Client: My target is a bacterial SET domain-containing protein-lysine N-methyltransferase. The site takes in an exposed strand and a helical patch near the C-terminus, and my design is a 63-residue minibinder.

The target sequence is: MTEIKSSPHIGRSARGVFARRTFHPGDVIEIAPVILIPNTQRALIRQTVLENYVFDWGGGSTAVALGYGSLYNHAYDPNAHYCQDIDRKTLEFSAIRDIAAGDEITVNYNGSSESSLPMWFEVKDRD

The starting binder is: GRPILIFDTVEDAVDYFLERGEVREVDGKIVVPLNEDPSIVMRMSLETFKEMLREEPNVRLRN

Folding the sequences together gives this model.
Amino acid sequence: MTEIKSSPHIGRSARGVFARRTFHPGDVIEIAPVILIPNTQRALIRQTVLENYVFDWGGGSTAVALGYGSLYNHAYDPNAHYCQDIDRKTLEFSAIRDIAAGDEITVNYNGSSESSLPMWFEVKDRD
Amino acid sequence: GRPILIFDTVEDAVDYFLERGEVREVDGKIVVPLNEDPSIVMRMSLETFKEMLREEPNVRLRN
């Protein structure tokens, strides 16, 4: 169970998602359905506040998560991660360490918000 | 810039990415990492992964 609270660190009405109970590594926090945004509408989204909440989806598409899915804040030392379930059109958020009730739930979006392509497209050296 | 990879078939491309460890097969699904510390992933059926590869501009299939 999760809840939204104002973040005291920003001095603005910024929000985060906070745990209402304990989670242990591997526990599913939320399975959030997504709304897929057609590529023909991607430029329109850039003109709206939703630009700050979308995910690159499936290596070339765009999605907004329902539930709390678009609201989890970034941290470089996160306590959660997510999986894009392409067939089910869901984001599955899971704990990667212990999360206590009252803790903010965070993910590391590093690399994913600046790239629309999966990392597997990069060629690595072979021996 | 990302290189163009050329394969004879989509099945050869799947084998390439699995053999390199670039994607994983877990419980009958393909798992594709989305960042360098693979904490963020995509999960999909093999057929969906093949369709993704057929549509990927950096993957070229001869057959």

How do they fit together?

Consultant: The structures and binding effects are all predictions, not measurements, and may be mistaken. The binder's strand from Val41 to Met44 pairs with the backbone of target Tyr82, Gln84 and Ile86. Binder Arg43 forms salt bridges with target Asp85 and Glu92, and the binder's second helix reaches target Asp87, Trp120 and Phe121. Each mutant is built on and compared with the parent, the best design so far.

Client: What do Leu53Met and Glu56Tyr do to the binder?

Consultant: Computed binding stays about level, so neither is kept. Methionine in the second helix rests on target Trp120 as leucine does, while loop residue 56 trades target Phe121 for Met119. The binder shifts and loses contacts with target Gln84, Leu117 and Val123, at no evident net cost.

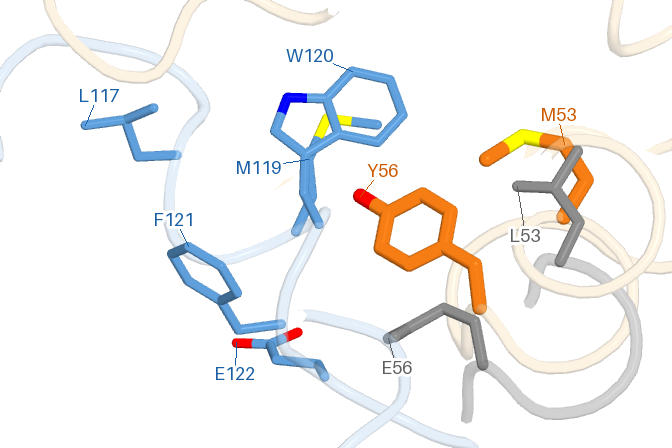
Leu53Met and Glu56Tyr are shown with old side chains gray, new ones orange, and target residues including Met119, Trp120 and Phe121 blue. Each close-up shows one of several predicted models, with close polar atoms joined by dashes; the text follows the consensus of the predictions, so the two can differ.

Client: What about reversing a charge with Glu36Lys?

Consultant: It ranks about the same, and the parent stays. In this design the loop glutamate only grazes target Met119, and lysine finds no lasting partner, so little seems to be at stake.

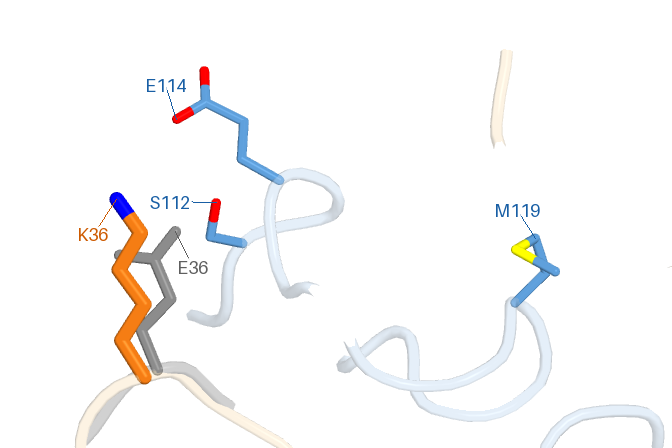
Glu36Lys is shown with target Ser112, Glu114 and Met119.

Client: And Ile40Asn with Ser45Arg?

Consultant: Computed binding goes up sharply, and this becomes the parent. The two positions flank the pairing strand. Isoleucine simply leans on target Tyr82, whereas asparagine also hydrogen bonds to the backbone of target Tyr82 and Asn108. Arg45 keeps the backbone bond to target Asp87 and replaces serine's side-chain hydrogen bond with a salt bridge. Binder Leu34 and Asn35 also engage target Tyr82, so the loop may be better seated, though this pair alone cannot assign the credit.

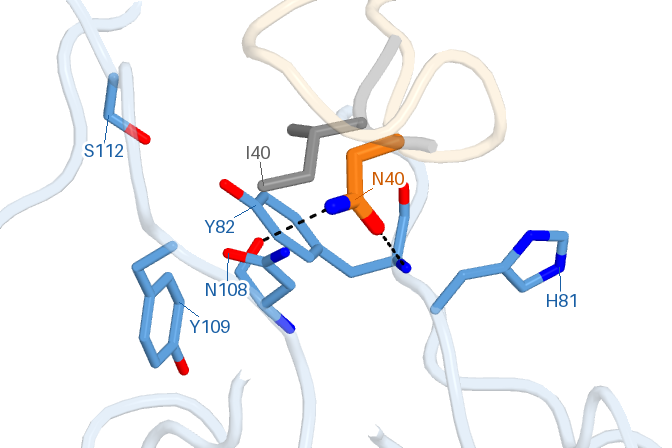
Ile40Asn is shown with target His81, Tyr82 and Asn108.

Client: How do Met42Tyr and Arg43Tyr fare?

Consultant: The mutant ranks far worse and is dropped. In the parent's strand, Met42 lies against target Trp57, Gln84 and Ile86, while Arg43 pairs with the charges of target Asp85 and Glu92. The mutant cannot be placed reliably, so crowding by the rings and loss of charge are only possible explanations.

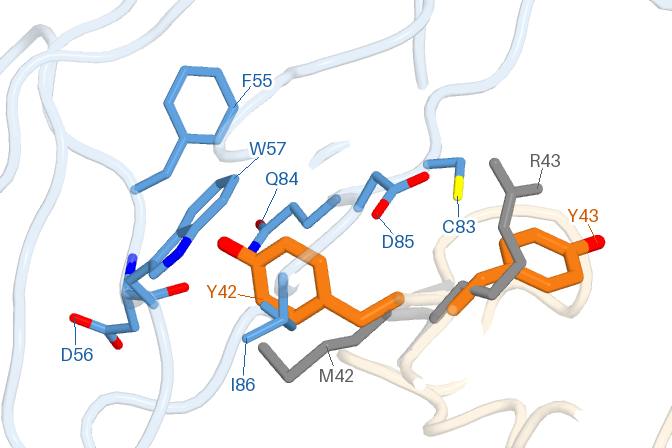
Met42Tyr and Arg43Tyr are overlaid on the parent's pose beside target Trp57, Asp85 and Ile86.

Client: What happens with Glu36Leu and Leu53Glu?

Consultant: Computed binding falls steeply, so the parent stands. In this parent, Glu36 hydrogen bonds to target Asn108 and Asn110, and Leu53 touches target Trp120. No dependable arrangement emerges for the mutant. Leucine cannot make those side-chain bonds, and glutamate is a poor match for an oily surface, so either could contribute.

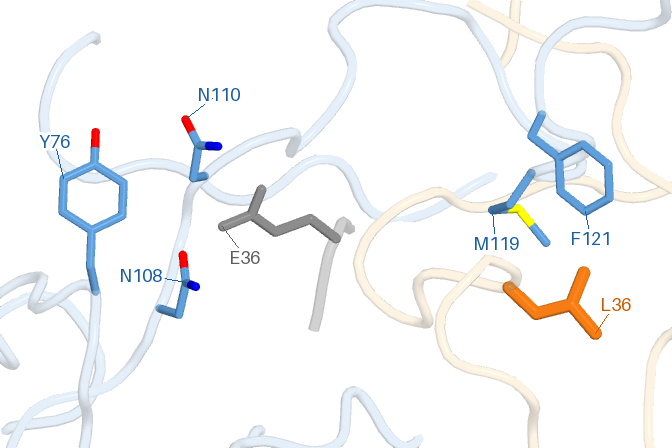
Glu36Leu is overlaid on the parent's pose near target Asn108 and Asn110.

Client: And Leu53Val by itself?

Consultant: There is no real change in rank, and leucine stays. The shorter valine hardly reaches target Trp120, which suggests that close packing from this helix position is dispensable.

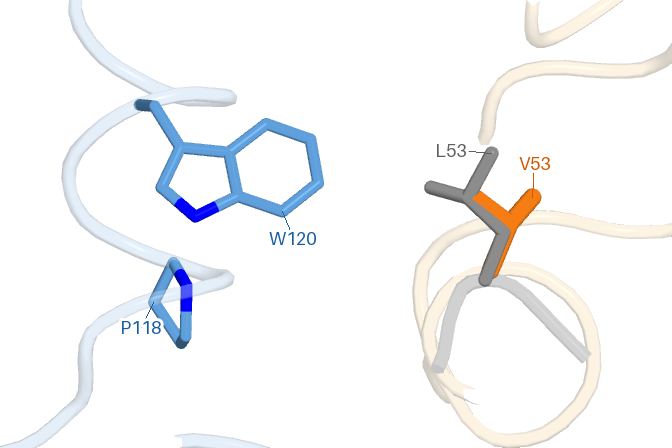
Leu53Val is shown with target Pro118 and Trp120.

Client: What does Arg43His do?

Consultant: It ranks far worse and is discarded. Histidine is shorter and mostly neutral, a poor substitute in salt bridges to target Asp85 and Glu92. That is an inference, since the mutant has no trustworthy placement, but changing Arg43 alone is enough for a large predicted loss.

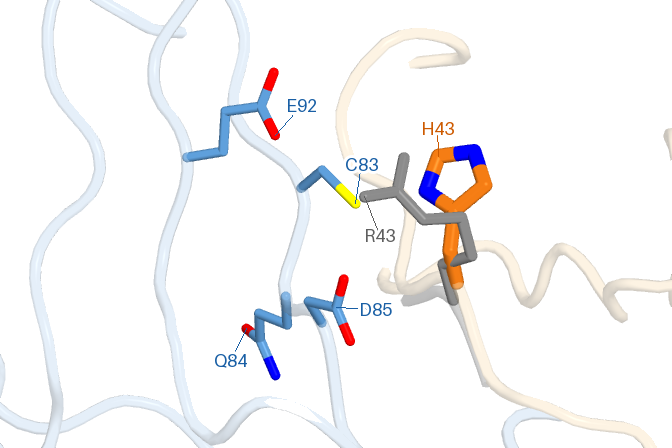
Arg43His is overlaid on the parent's pose beside target Cys83, Asp85 and Glu92.

Client: How about Phe49Val with Glu56Met?

Consultant: Computed binding goes down a long way, and neither is kept. Val49 touches target Trp120, where phenylalanine has no stable target contact, and residue 56 extends its reach from target Trp120 to Met119 and Val123 as well. However, the binder sits differently. Phe49 may support the second helix from within, so the added contacts need not mean a better fit.

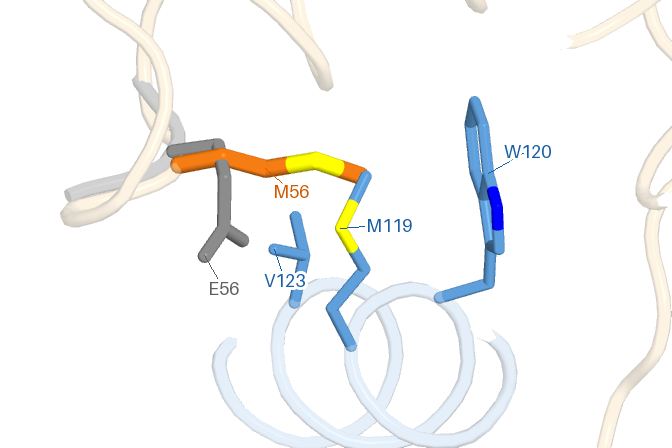
Glu56Met is shown near target Met119, Trp120 and Val123, with the parent overlaid on the new pose.

Client: What if the mutation is Asn40Thr?

Consultant: That ranks worse, so asparagine stays. Threonine still touches target Tyr82 but loses the hydrogen bonds to the backbone of target Tyr82 and Asn108. Binder residues 34 to 36 lose contacts too. Being polar is apparently insufficient without the reach and geometry of the amide.

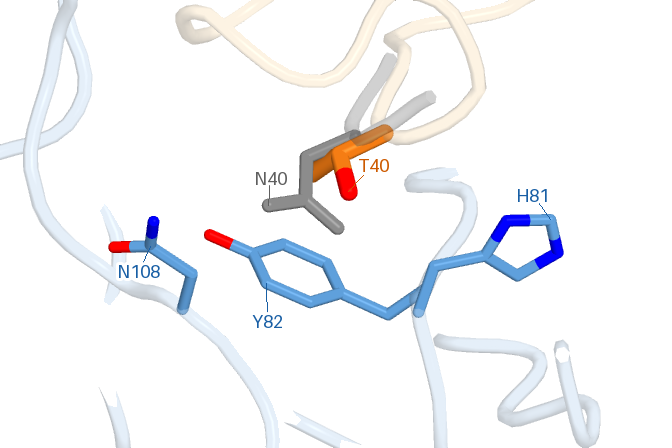
Asn40Thr is shown with target His81, Tyr82 and Asn108.

Client: And Leu34Trp with Glu56Tyr?

Consultant: Computed binding drops, and the parent is retained. Leu34 fits against target Tyr82 and Gln84; tryptophan leaves Tyr82 and spreads toward target Asp56, Ser112 and Pro118. Residue 56 moves from target Trp120 to Leu117, and binder Glu36 loses its bond to target Asn108. The bulk at 34 may unsettle the loop, but the two effects are not separated.

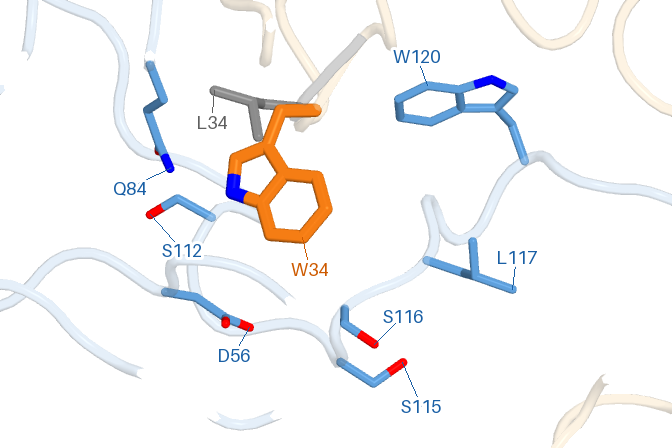
Leu34Trp is shown with target Asp56, Gln84, Ser112 and Ser116.

Client: What comes of Arg2Tyr and Thr48Lys?

Consultant: This pair ranks far worse and is set aside. The parent's Arg2 only brushes target Ser115 and Trp120, while Thr48 in the second helix hydrogen bonds to target Asp87. Lysine might seem a natural partner for that acid, yet the mutant has no convincing docked position. Losing threonine's short-range fit could matter, as could the change at 2.

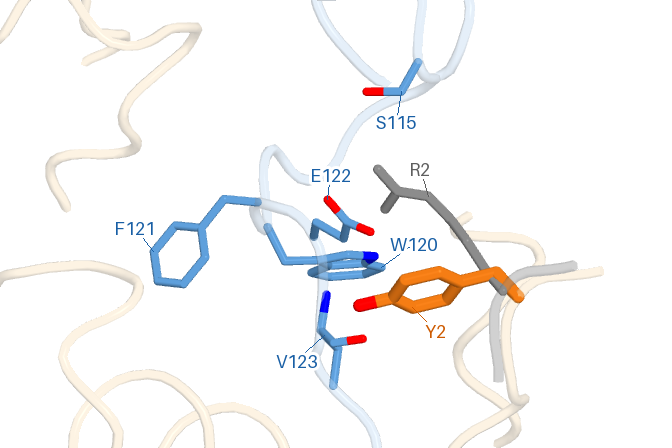
Arg2Tyr is overlaid on the parent's pose near target Ser115, Trp120 and Phe121.

Client: And Thr48Tyr alone?

Consultant: Computed binding goes down, so threonine remains. Tyrosine lies against target Ile86 and gives up the hydrogen bond and packing with target Asp87. Its hydroxyl probably sits too far out to do threonine's job.

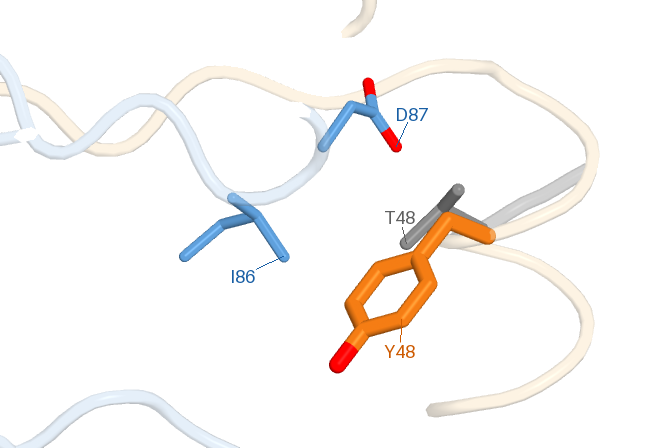
Thr48Tyr is shown with target Ile86 and Asp87.

Client: How does Glu22Leu compare?

Consultant: It ranks better and becomes the parent, with Asn40 and Arg45 carried along. The loop glutamate scarcely meets target Trp120, whereas leucine settles against both Trp120 and Val123. A nonpolar side chain can plausibly cover this patch without the cost of stripping water from a charge.

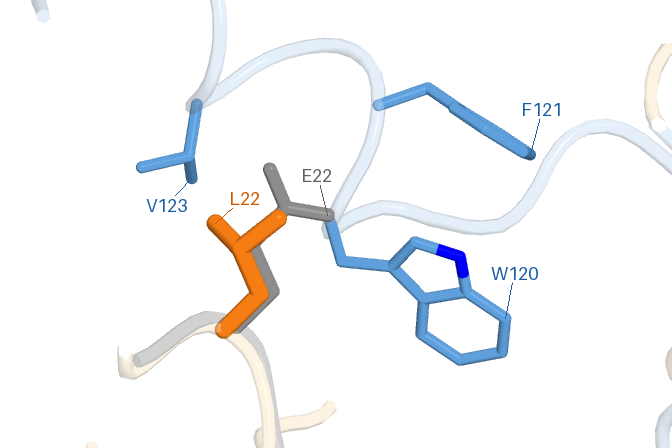
Glu22Leu is shown with target Trp120, Phe121 and Val123.

Client: What about Leu34Ser?

Consultant: Computed binding goes down sharply, and leucine is kept. Serine hydrogen bonds to target Asn110 but abandons the packing against target Tyr82 and Gln84. Its neighbour, binder Asn35, loses bonds to target Tyr82 and Asn108. New polar contacts elsewhere do not make up for this, suggesting that leucine anchors the loop.

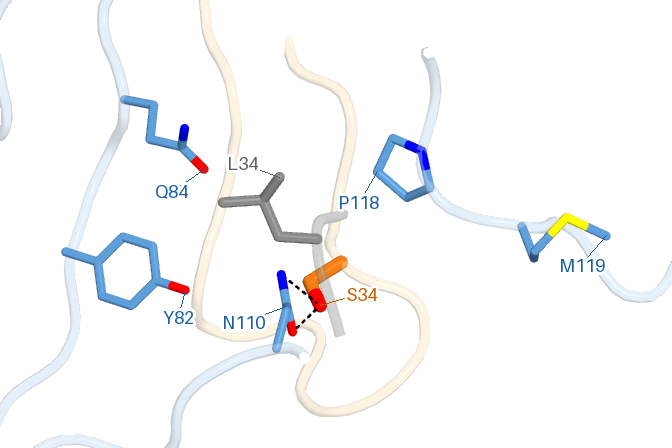
Leu34Ser is shown with target Tyr82, Gln84 and Asn110.

Client: And Glu36Lys together with Val41Tyr?

Consultant: The ranking hardly moves, so the parent stays. Lysine loses glutamate's bonds to target Asn108 and Asn110, while Tyr41 preserves valine's strand pairing and contact with target Cys83. Binder Pro38 gains contacts with target Pro78 and Ile96. Either gains offset losses, or the Glu36 bonds matter less than they appear to.

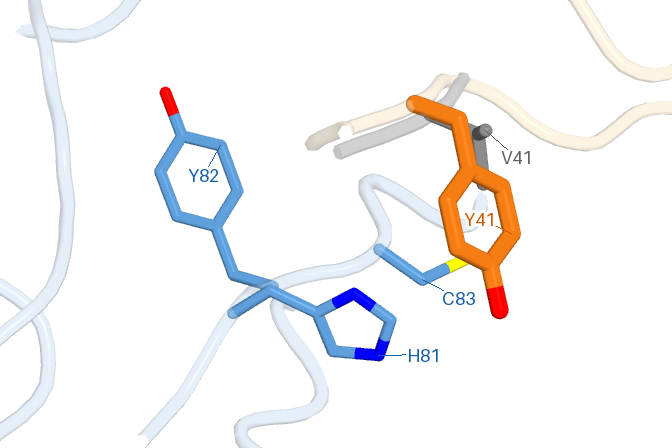
Val41Tyr is shown with target His81, Tyr82 and Cys83.

Client: What is the effect of Leu61Ile?

Consultant: Computed binding is essentially unchanged, and the mutation is not carried forward. Neither side chain makes lasting contact with the target from this spot in the binder's C-terminal strand.

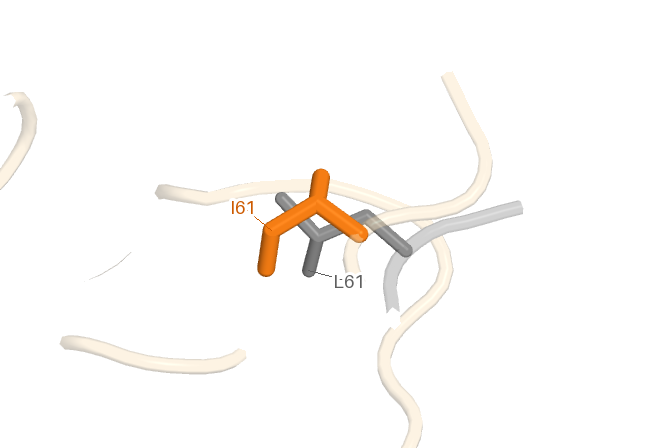
Leu61Ile is shown with no target residue near enough to draw.

Client: How does Arg2Pro do?

Consultant: It ranks worse, so arginine stays. Arginine only skims target Leu117 in this parent, and proline gains contact with target Trp120. Elsewhere, binder Asn35, Glu36 and Met42 lose contacts with target Ser112, Asn108 and Trp57, respectively. The local contacts do not explain the decline, which may be indirect.

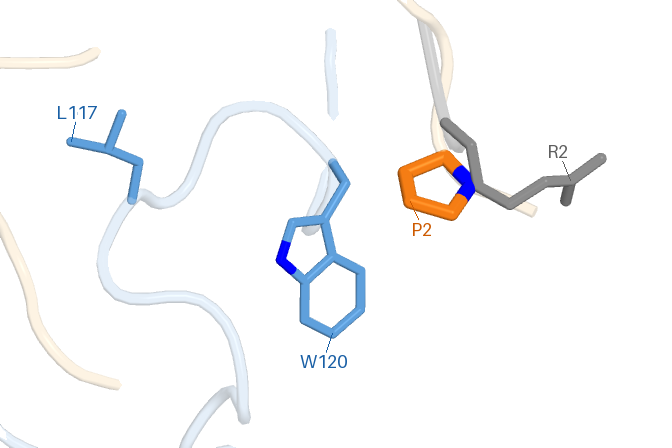
Arg2Pro is shown with target Leu117 and Trp120.

Client: And Asn40Phe?

Consultant: There is a large fall in computed binding, and the parent holds. The ring lies against target His81, Tyr82 and Val107 but cannot supply asparagine's hydrogen bonds to the target backbone. Binder Leu34 and Asn35 lose their hold on target Tyr82, as with threonine, which again suggests that the amide organizes this loop.

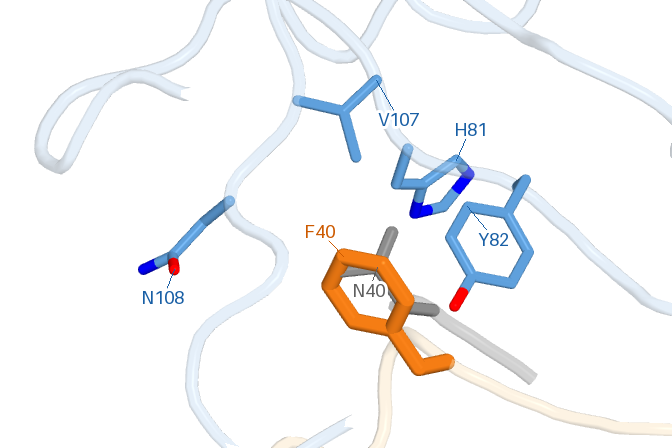
Asn40Phe is shown with target His81, Tyr82, Val107 and Asn108.

Client: What about Gly1Gln with Arg45Ser?

Consultant: The mutant ranks about level with the parent, which is kept. Residue 1 has no steady target partner either way. Serine gives up the salt bridge but still hydrogen bonds to target Asp87 through its backbone and side chain. Since this undoes Ser45Arg at little cost, Ile40Asn probably supplies most of that pair's gain.

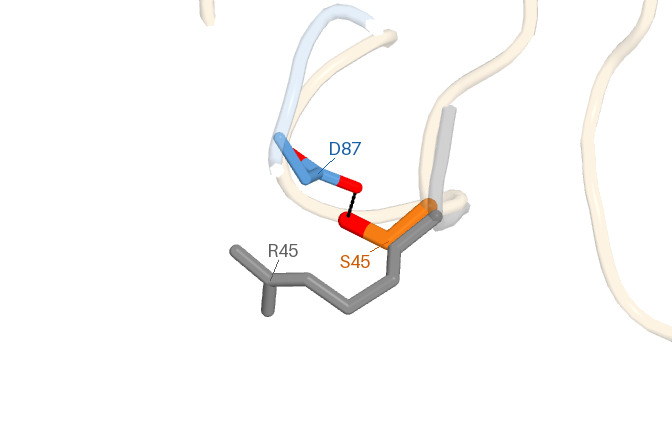
Arg45Ser is shown with target Asp87.

Client: Which design comes out best overall?

Consultant: The one carrying Glu22Leu, Ile40Asn and Ser45Arg. It ranks far better than the start, and its interface is predicted with confidence.

Its sequence is: GRPILIFDTVEDAVDYFLERGLVREVDGKIVVPLNEDPSNVMRMRLETFKEMLREEPNVRLRN

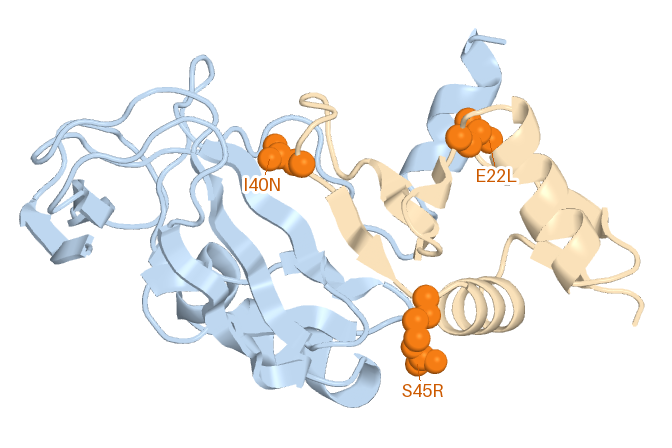
The whole complex is shown with the target pale blue, the binder pale orange, and the side chains changed by Glu22Leu, Ile40Asn and Ser45Arg as orange spheres.

Client: So what does this target want from a binder?

Consultant: The predictions favor a strand at binder positions 41 to 44, paired with the target's backbone from Tyr82 to Ile86, with arginine at 43 facing target Asp85 and Glu92. In the preceding loop, they favor asparagine at 40 to bond to the backbone of target Tyr82 and Asn108, and a medium-sized nonpolar residue, leucine, at 34. Beyond the strand, a small hydroxyl-bearing threonine at 48 suits target Asp87, while either arginine or serine serves at 45. Leucine at binder position 22 covers target Trp120 and Val123.

Client: And what should I avoid?

Consultant: On the binder, the predictions disfavor threonine or phenylalanine at 40, histidine at 43, serine at 34, tyrosine at 48 and proline at 2. Tryptophan at 34, tyrosine at 42, valine at 49 and glutamate at 53 are suspect, though each appears only alongside another mutation. Conservative changes at 53 and 61 look tolerated. Added packing is favored where it meets the target's nonpolar patch and leaves the existing hydrogen bonds and the binder's position intact.